# A minibinder on a Nudix hydrolase domain

A tryptophan on a β-strand, set among other aromatic rings, is the most distinctive residue of this site on a Nudix hydrolase domain-containing protein. Elsewhere the site offers a run of glutamates and a stretch of leucines and prolines. All structures here are computed, and every verdict on binding is a prediction drawn from a modelled interface, not a measurement.

Target sequence: MIERFPLLFAPKRWDWAGVDGRFSVENPPAELVTKVHLVGFDGDRIVLCRDARPVWFLPGGSREPDESLTECAARELLEEAGAVLRGPLYVVGAHTCLSDRPGPYRPHHPHPEQAWLWCFADVAVEAAPLNPPGAEQVVEVRAVELAEARQLLLSDGAWFPELVELAVELRTAGTAPLL

Starting binder: RRFNEDRGKDDDKKKKKEPSSDDEDILYFLQLLLIIFKLIIKNKDNPRIYKILKSLLKRVLKRLGNFIKKLQ

Co-folded model of the target and the binder:
């Protein structure tokens, strides 16, 4: 698996968050999960969001206090993609992140370890993105075939095409849901 | 929210954008409530989707209540 997805599994540094991360296909402990992102399948098409620069990206974001993983996924899909969950979440994997800061950058986050969860799920695009005020604005939502998703996601980073490829493989294999 | 390490930098960096006004936040809450109620009506016969939407509604109402407390 690592040999097939070298960019996905390569060690990563996110200076904006002060963390070093490693991708694993394991389901992390739910209490460590601070972010949830989705490969959303509207039928066999993958839901992508675009900003004005343009950058194409997968919907998701930070977990709110006392928010379940499903609640976080549902909220982020609605806000960023105008989409609703049509089924359970399935784990693709997570970045296990280790902070070099003295404390958590949000009061409700675990520290120094946190997990940034990737899921796939069936979704349906039903509205325009809601674009919360003060947040980065989504200007287009598109459901596209895998080949196009891989091409468009290069605008966000070289490992995202590998992430989506893995999600499609897991979906085709019929993995068990997160719960 | 995006993973991209080379843009905007993080959720904390987004907070450096000009803050929304109270009017913009109120309008956002109204839009969010409207779409959630429409989706509840559309999906009332699907128990899984309905349960998720009810949970979202409860969370939005709690956030709105907290926002209203701060309007003093």
């Amino acid at each position: 698996m690592i040999e097939r997805f070298p960019l996905l599994f390569a060690p990563k540094r996110w200076d904006w968050a002060g963390v070093d991360g490693r991708f694993s296909v394991e389901n992390p402990p739910a209490e460590l999960v601070t972010k949830v992102h989705l490969v959303g399948f509207d039928g066999d098409r993958i839901v992508l969001c675009r900003d004005a620069r343009p950058v194409w990206f997968l919907p998701g974001g930070s977990r709110e206090p006392d928010e379940s993983l499903t609640e976080c996924a549902a909220r982020e899909l609605l806000e960023e993609a105008g989409a609703v969950l049509r089924g359970p979440l399935y784990v693709v994997g997570a970045h296990t992140c280790l902070s070099d800061r003295p404390g958590p950058y949000r009061p409700h986050h675990p520290h120094p370890e946190q997990a940034w969860l990737w899921c796939f799920a069936d979704v349906a695009v039903e509205a325009a993105p809601l674009n919360p005020p003060g947040a980065e604005q989504v200007v287009e939502v598109r459901a596209v075939e895998l080949a196009e998703a891989r091409q468009l996601l290069l605008s966000d980073g070289a490992w995202f095409p590998e992430l989506v490829e893995l999600a499609v493989e897991l979906r085709t294999a019929g993995t068990a849901p997160l719960l | 929210r995006r993973f991209n390490e080379d843009r905007g930098k993080d959720d904390d960096k987004k907070k450096k954008k000009e803050p929304s006004s109270d009017d913009e936040d109120i309008l956002y809450f109204l839009q969010l409530l409207l779409i959630i109620f429409k989706l509840i009506i559309k999906n009332k016969d699907n128990p899984r989707i309905y349960k998720i939407l009810k949970s979202l509604l409860k969370r939005v109402l709690k956030r709105l209540g907290n926002f209203i407390k701060k309007l003093q």

The 72-residue binder reaches the aromatic cluster around target W14 with its N-terminal loop, while its second and third helices lie against the other surfaces. Each mutant is made from the baseline, the best design so far, and compared with it.

## 1. F3R

Replacing binder F3 with arginine leaves the modelled interaction about as strong as before. The phenylalanine packs against target W14, H37, W116, W118, W159 and F160, whereas the arginine finds no lasting partner and the pose shifts. The contacts do not explain why this loss costs so little. The starting design remains the baseline.

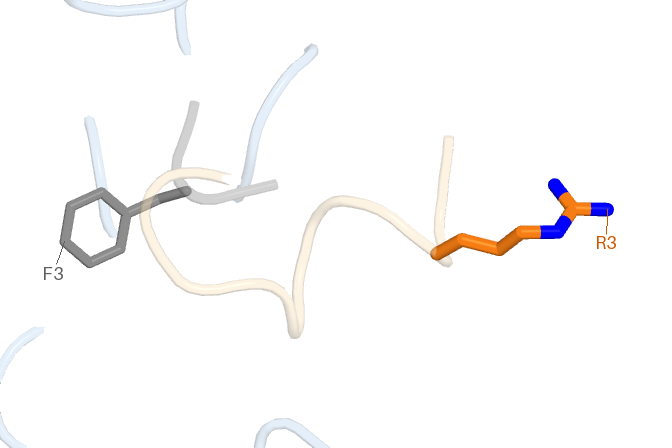
F3R, with the old binder laid onto the new pose and no target residue near enough to draw; close-ups show old side chains in gray, new ones in orange and target residues in blue. Here and below, any dashes link polar atoms that lie close in one sampled model; only those that persist from model to model count as bonds in the text.

## 2. R48K and L56G

With R48K and L56G, the modelled interaction becomes far weaker, and the binder can no longer be placed with confidence. In the baseline, R48 rests on target G87 and P88, and L56 on target A74 and R75. Glycine removes a packing side chain and tends to destabilize helices, so it is a plausible cause, though the lysine cannot be cleared. Both replacements are dropped.

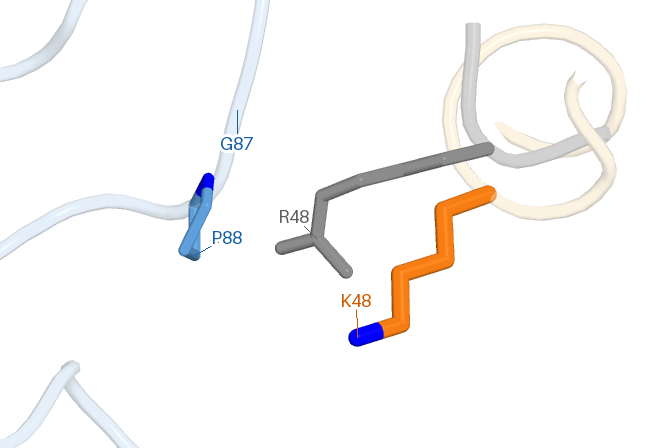
R48K beside target G87 and P88.

## 3. D25L and L56M

The D25L, L56M mutant is about as likely to bind as the baseline, by the model. In helix 2, leucine packs on target P133, which the aspartate only grazes. In helix 3, methionine keeps target A74 and trades R75 for L78, suggesting room for another nonpolar side chain of similar size. Neither is retained.

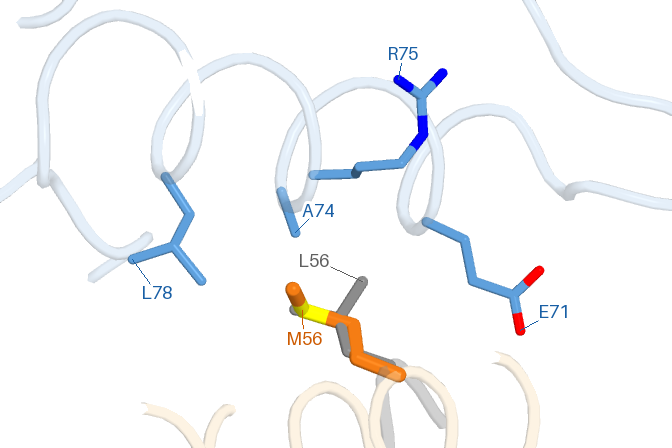
L56M with target E71, A74, R75 and L78.

## 4. R1N, I36E and L39R

Combining R1N, I36E and L39R weakens the modelled interaction greatly, leaving no reliable pose. The baseline's R1 backbone hydrogen-bonds to target H37, G60 and E80. In helix 2, I36 brushes target L78, and L39 packs on target V84 and E126. Putting charges at these two nonpolar positions may spoil the helix face, but no single replacement can be blamed. All are discarded.

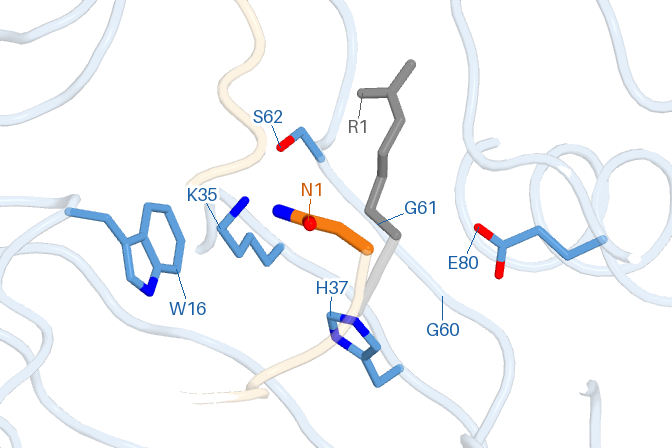
R1N among target W16, K35, H37, G60, G61, S62 and E80.

## 5. E5Q

E5Q makes no appreciable difference to predicted binding. The loop glutamate scarcely reaches target W16, while the neutral glutamine lies against target W14, W159 and F160. An amide should be easier than a carboxylate to shelter among rings, yet the added packing brings no advantage, and E5 stays.

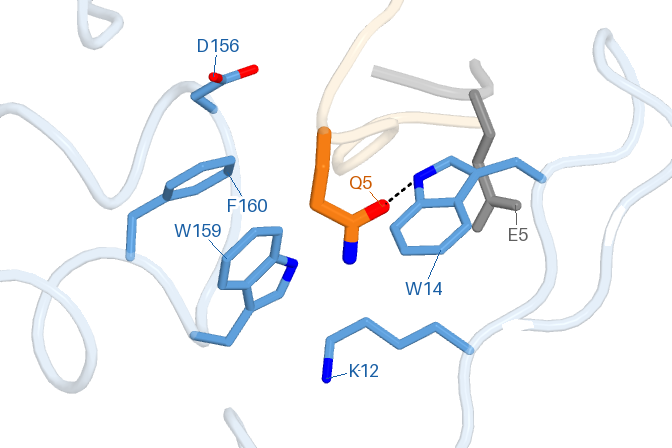
E5Q with target K12, W14, D156, W159 and F160, the old binder laid onto the new pose.

## 6. N4D

The modelled interaction holds steady with N4D. The loop asparagine skims target W16 and D156, and the aspartate skims target W14 and W16. With such marginal contact, the new charge probably has little to act on. The baseline stands.

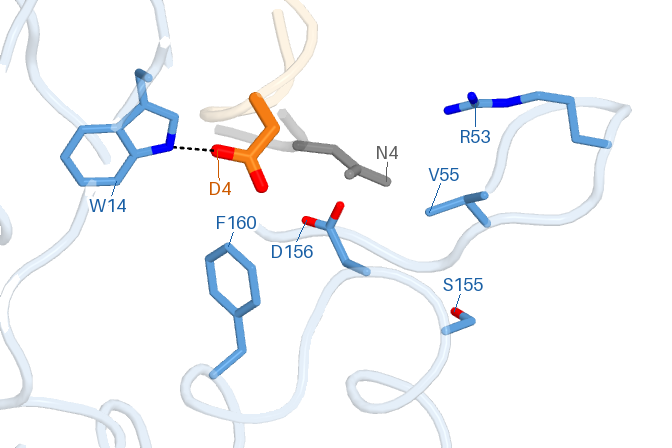
N4D near target W14, R53, V55, S155, D156 and F160.

## 7. K9Y, I49L and S55Y

Together, K9Y, I49L and S55Y leave the predicted strength essentially unchanged. Whereas K9 barely meets target W16, Y9 enters the aromatic cluster and hydrogen-bonds to target H95 and W118. The pose shifts, and binder F3 loses target H37, W118 and W159, so one ring may simply be displacing another.

In helix 3, position 49 moves from target R86 to V84, and the hydrogen bond from position 55 switches from target E71 to E67. None of these replacements is kept.

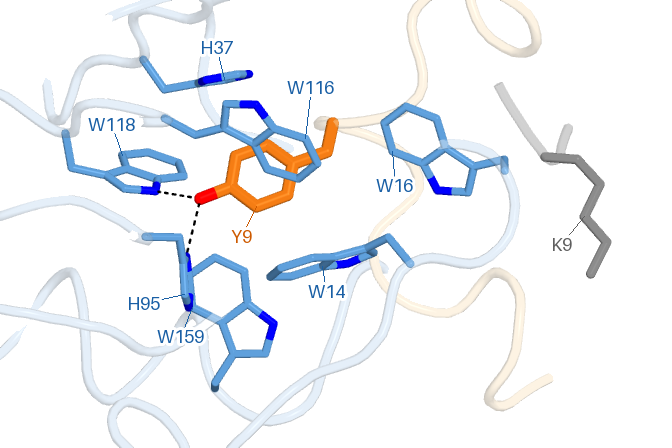
K9Y among target W14, W16, H37, H95, W116, W118 and W159, the old binder laid onto the new pose.

## 8. D10E

By the model, D10E makes binding neither more nor less likely. The replacement lengthens a loop side chain without altering its charge, and neither version holds a steady contact with the target. D10 remains.

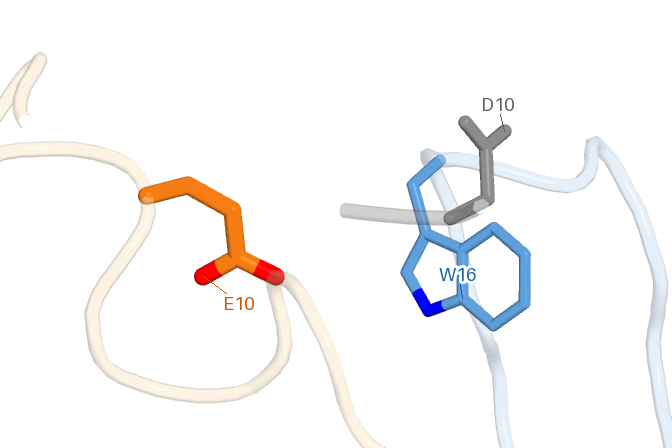
D10E near target W16.

## 9. R1Q

Predicted binding stays level after R1Q. The arginine's backbone hydrogen bonds to target H37, G60 and E80 give way to packing on target F57 and E80 and a hydrogen bond to E80. The positive side chain therefore seems dispensable, although the baseline keeps it.

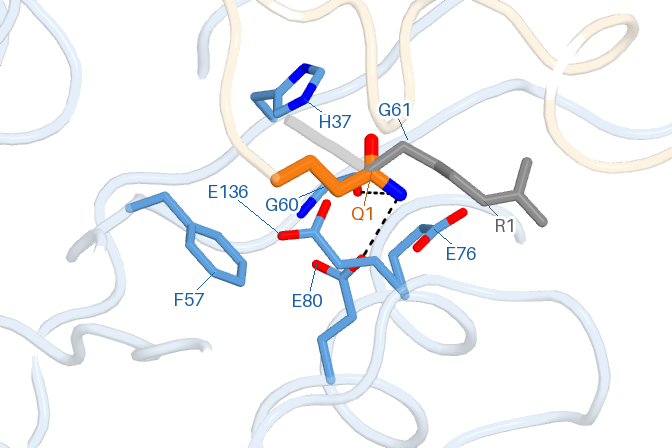
R1Q with target H37, F57, G60, G61, E76, E80 and E136.

## 10. I36V, R59Y and R63L

The modelled interaction gets weaker with I36V, R59Y and R63L. In helix 3, R59 forms salt bridges with target E64, E67 and E71, and R63 with E64. Y59 still packs there and hydrogen-bonds to the target P65 backbone, but it cannot pair with the charges, and L63 loses contact.

V36, like the isoleucine, hardly touches target L78, while binder L39 and K42 lose their packing on target E126. The lost salt bridges are the likeliest cause, though they are not tested alone. The mutant is set aside.

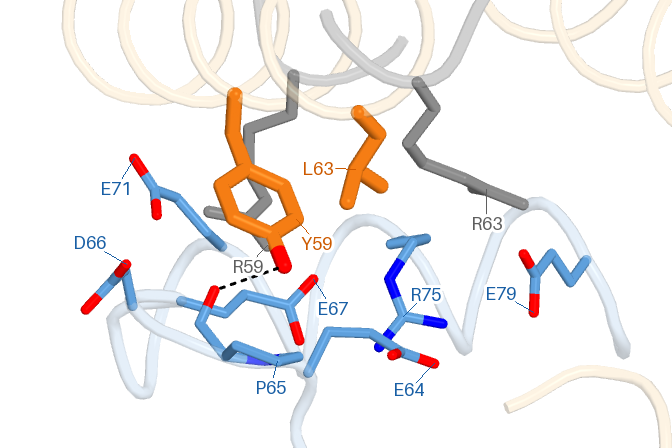
R59Y and R63L facing target E64, P65, D66, E67, E71, R75 and E79.

## 11. R2P and R48Y

R2P with R48Y strengthens the modelled interaction. Binder R2 forms salt bridges with target D51 and E136 but sits near the like-charged target R53. Proline gives up both the attraction and the repulsion, packs on target F57 and E136, and may stiffen the loop. Binder R1 gains a backbone hydrogen bond to target L58.

Y48 keeps the packing on target G87 and P88, extends it to R86 and hydrogen-bonds to the G87 backbone. Either replacement could account for the gain, and the pair enters the new baseline.

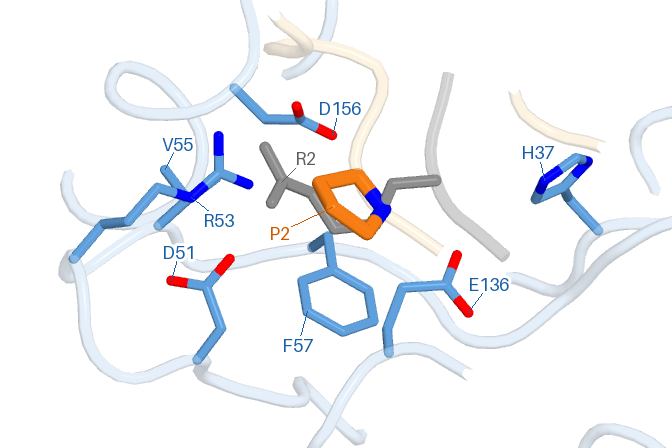
R2P with target H37, D51, R53, V55, F57, E136 and D156.

## 12. L32E

The L32E mutant is more likely to bind, by the model. In the current baseline, this helix 2 leucine only brushes target L78 and L130. Glutamate packs on L130 but brings its charge near target E79, and binder Y28 loses its hydrogen bond to E79. These contacts offer no clear reason for the improvement. E32 is carried forward.

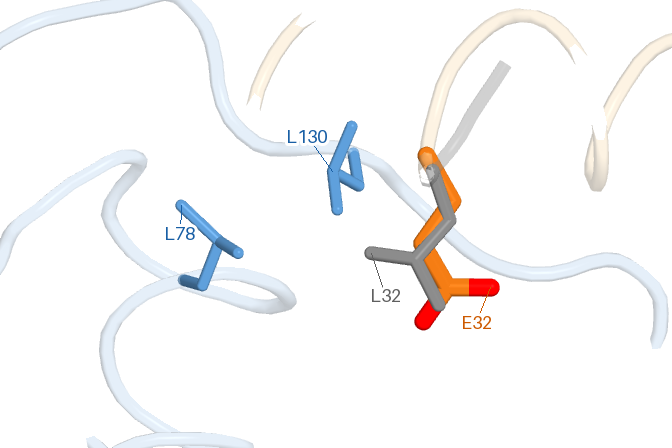
L32E beside target L78 and L130.

## 13. F3M, D25M and I35V

With F3M, D25M and I35V, the modelled interaction grows stronger. M3 keeps the phenylalanine's packing on target W14, W116, W118 and F160, releases H37 and W159, and adds a backbone hydrogen bond to W14 alongside those to W16 and D156. A flexible side chain may let the backbone settle more comfortably.

M25 packs on target P133, which D25 barely reaches, and V35 keeps target L130 while losing A127. The credit cannot be divided, and all three join the baseline.

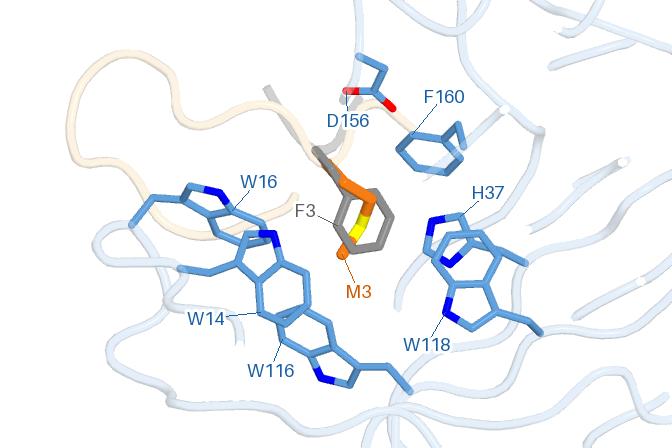
F3M among target W14, W16, H37, W116, W118, D156 and F160.

## 14. R1M, K16L and Y28F

R1M, K16L and Y28F produce no real change in predicted binding. M1 preserves the backbone hydrogen bonds to target L58, G60 and E80, and packs on nearby residues including target W16, K35 and H37. Binder position 16 has no steady contact either way. F28 covers target L130, P132 and P133 just as tyrosine does, suggesting that the hydroxyl is optional. The baseline is unchanged.

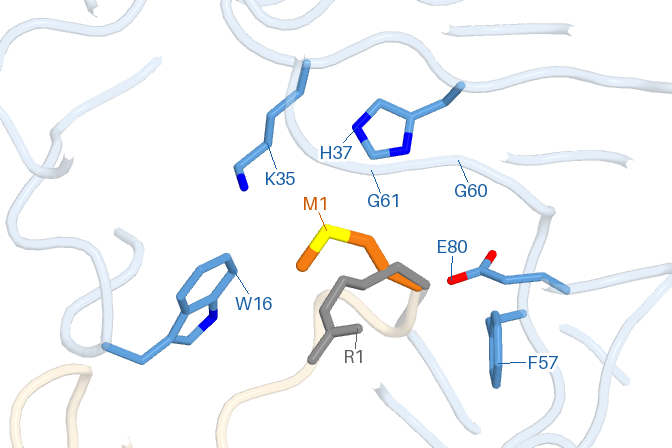
R1M with target W16, K35, H37, F57, G60, G61 and E80.

## 15. S20A and Y48N

After S20A and Y48N, the modelled interaction is much the same. A20, in a loop, packs on target P133, which serine only skims. N48 loses the tyrosine's packing on target L85, R86 and G87 and its hydrogen bond to the G87 backbone. Either the tyrosine contributes little or the alanine compensates. Neither replacement is adopted.

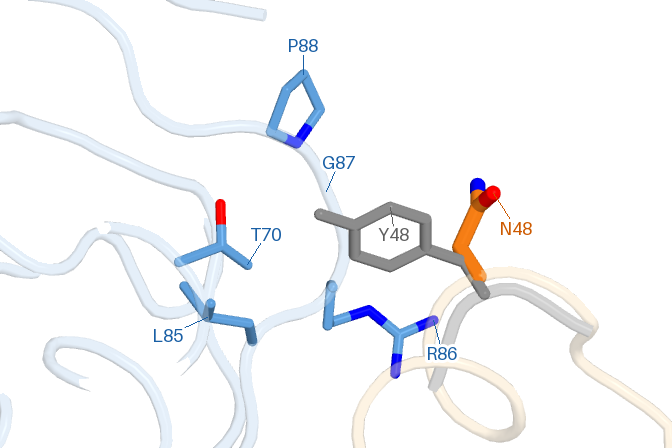
Y48N near target T70, L85, R86, G87 and P88.

## The resulting design

The best design overall is mutant 13, which carries R2P, F3M, D25M, L32E, I35V and R48Y. Its predicted interaction is far stronger than that of the starting binder, and its interface is modelled with confidence.

Final binder: RPMNEDRGKDDDKKKKKEPSSDDEMILYFLQELLVIFKLIIKNKDNPYIYKILKSLLKRVLKRLGNFIKKLQ

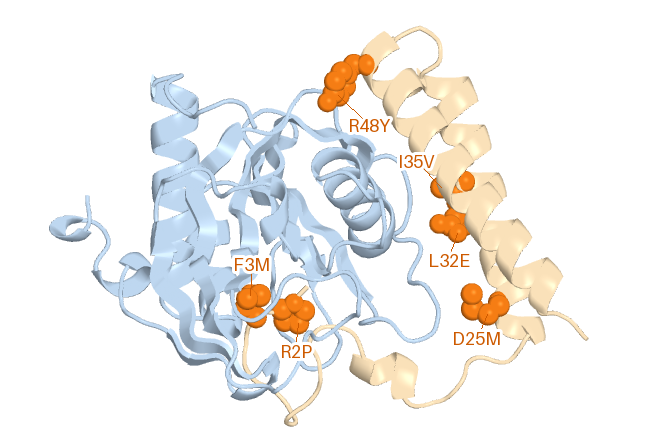
The final complex, with the target in pale blue, the binder in pale orange and side chains that differ from the start as orange spheres.

## What the predictions favor

At the N-terminus, the predictions favor backbone hydrogen bonds to target residues such as L58, G60, E80 and D156. Binder position 1 accepts arginine, glutamine or methionine. The best design follows it with proline against target F57 and methionine in the aromatic cluster, although filling that cluster with further contacts does not in itself improve predicted binding.

On helix 2, the favored arrangement places nonpolar or aromatic groups at positions 25, 28 and 35 against target L130, P132 and P133. Glutamate is preferred to leucine at 32, for unclear reasons, and K42 pairs with target E126. On helix 3, the predictions favor arginine facing the target glutamates, especially at 59, and leucine or methionine at 56 against target A74. Tyrosine fits at 48 but appears replaceable.

The changes to avoid are removing the positive charges at binder positions 59 and 63, placing glycine at 56, and introducing charges at 36 and 39. Each warning is an inference from a mutant with several replacements.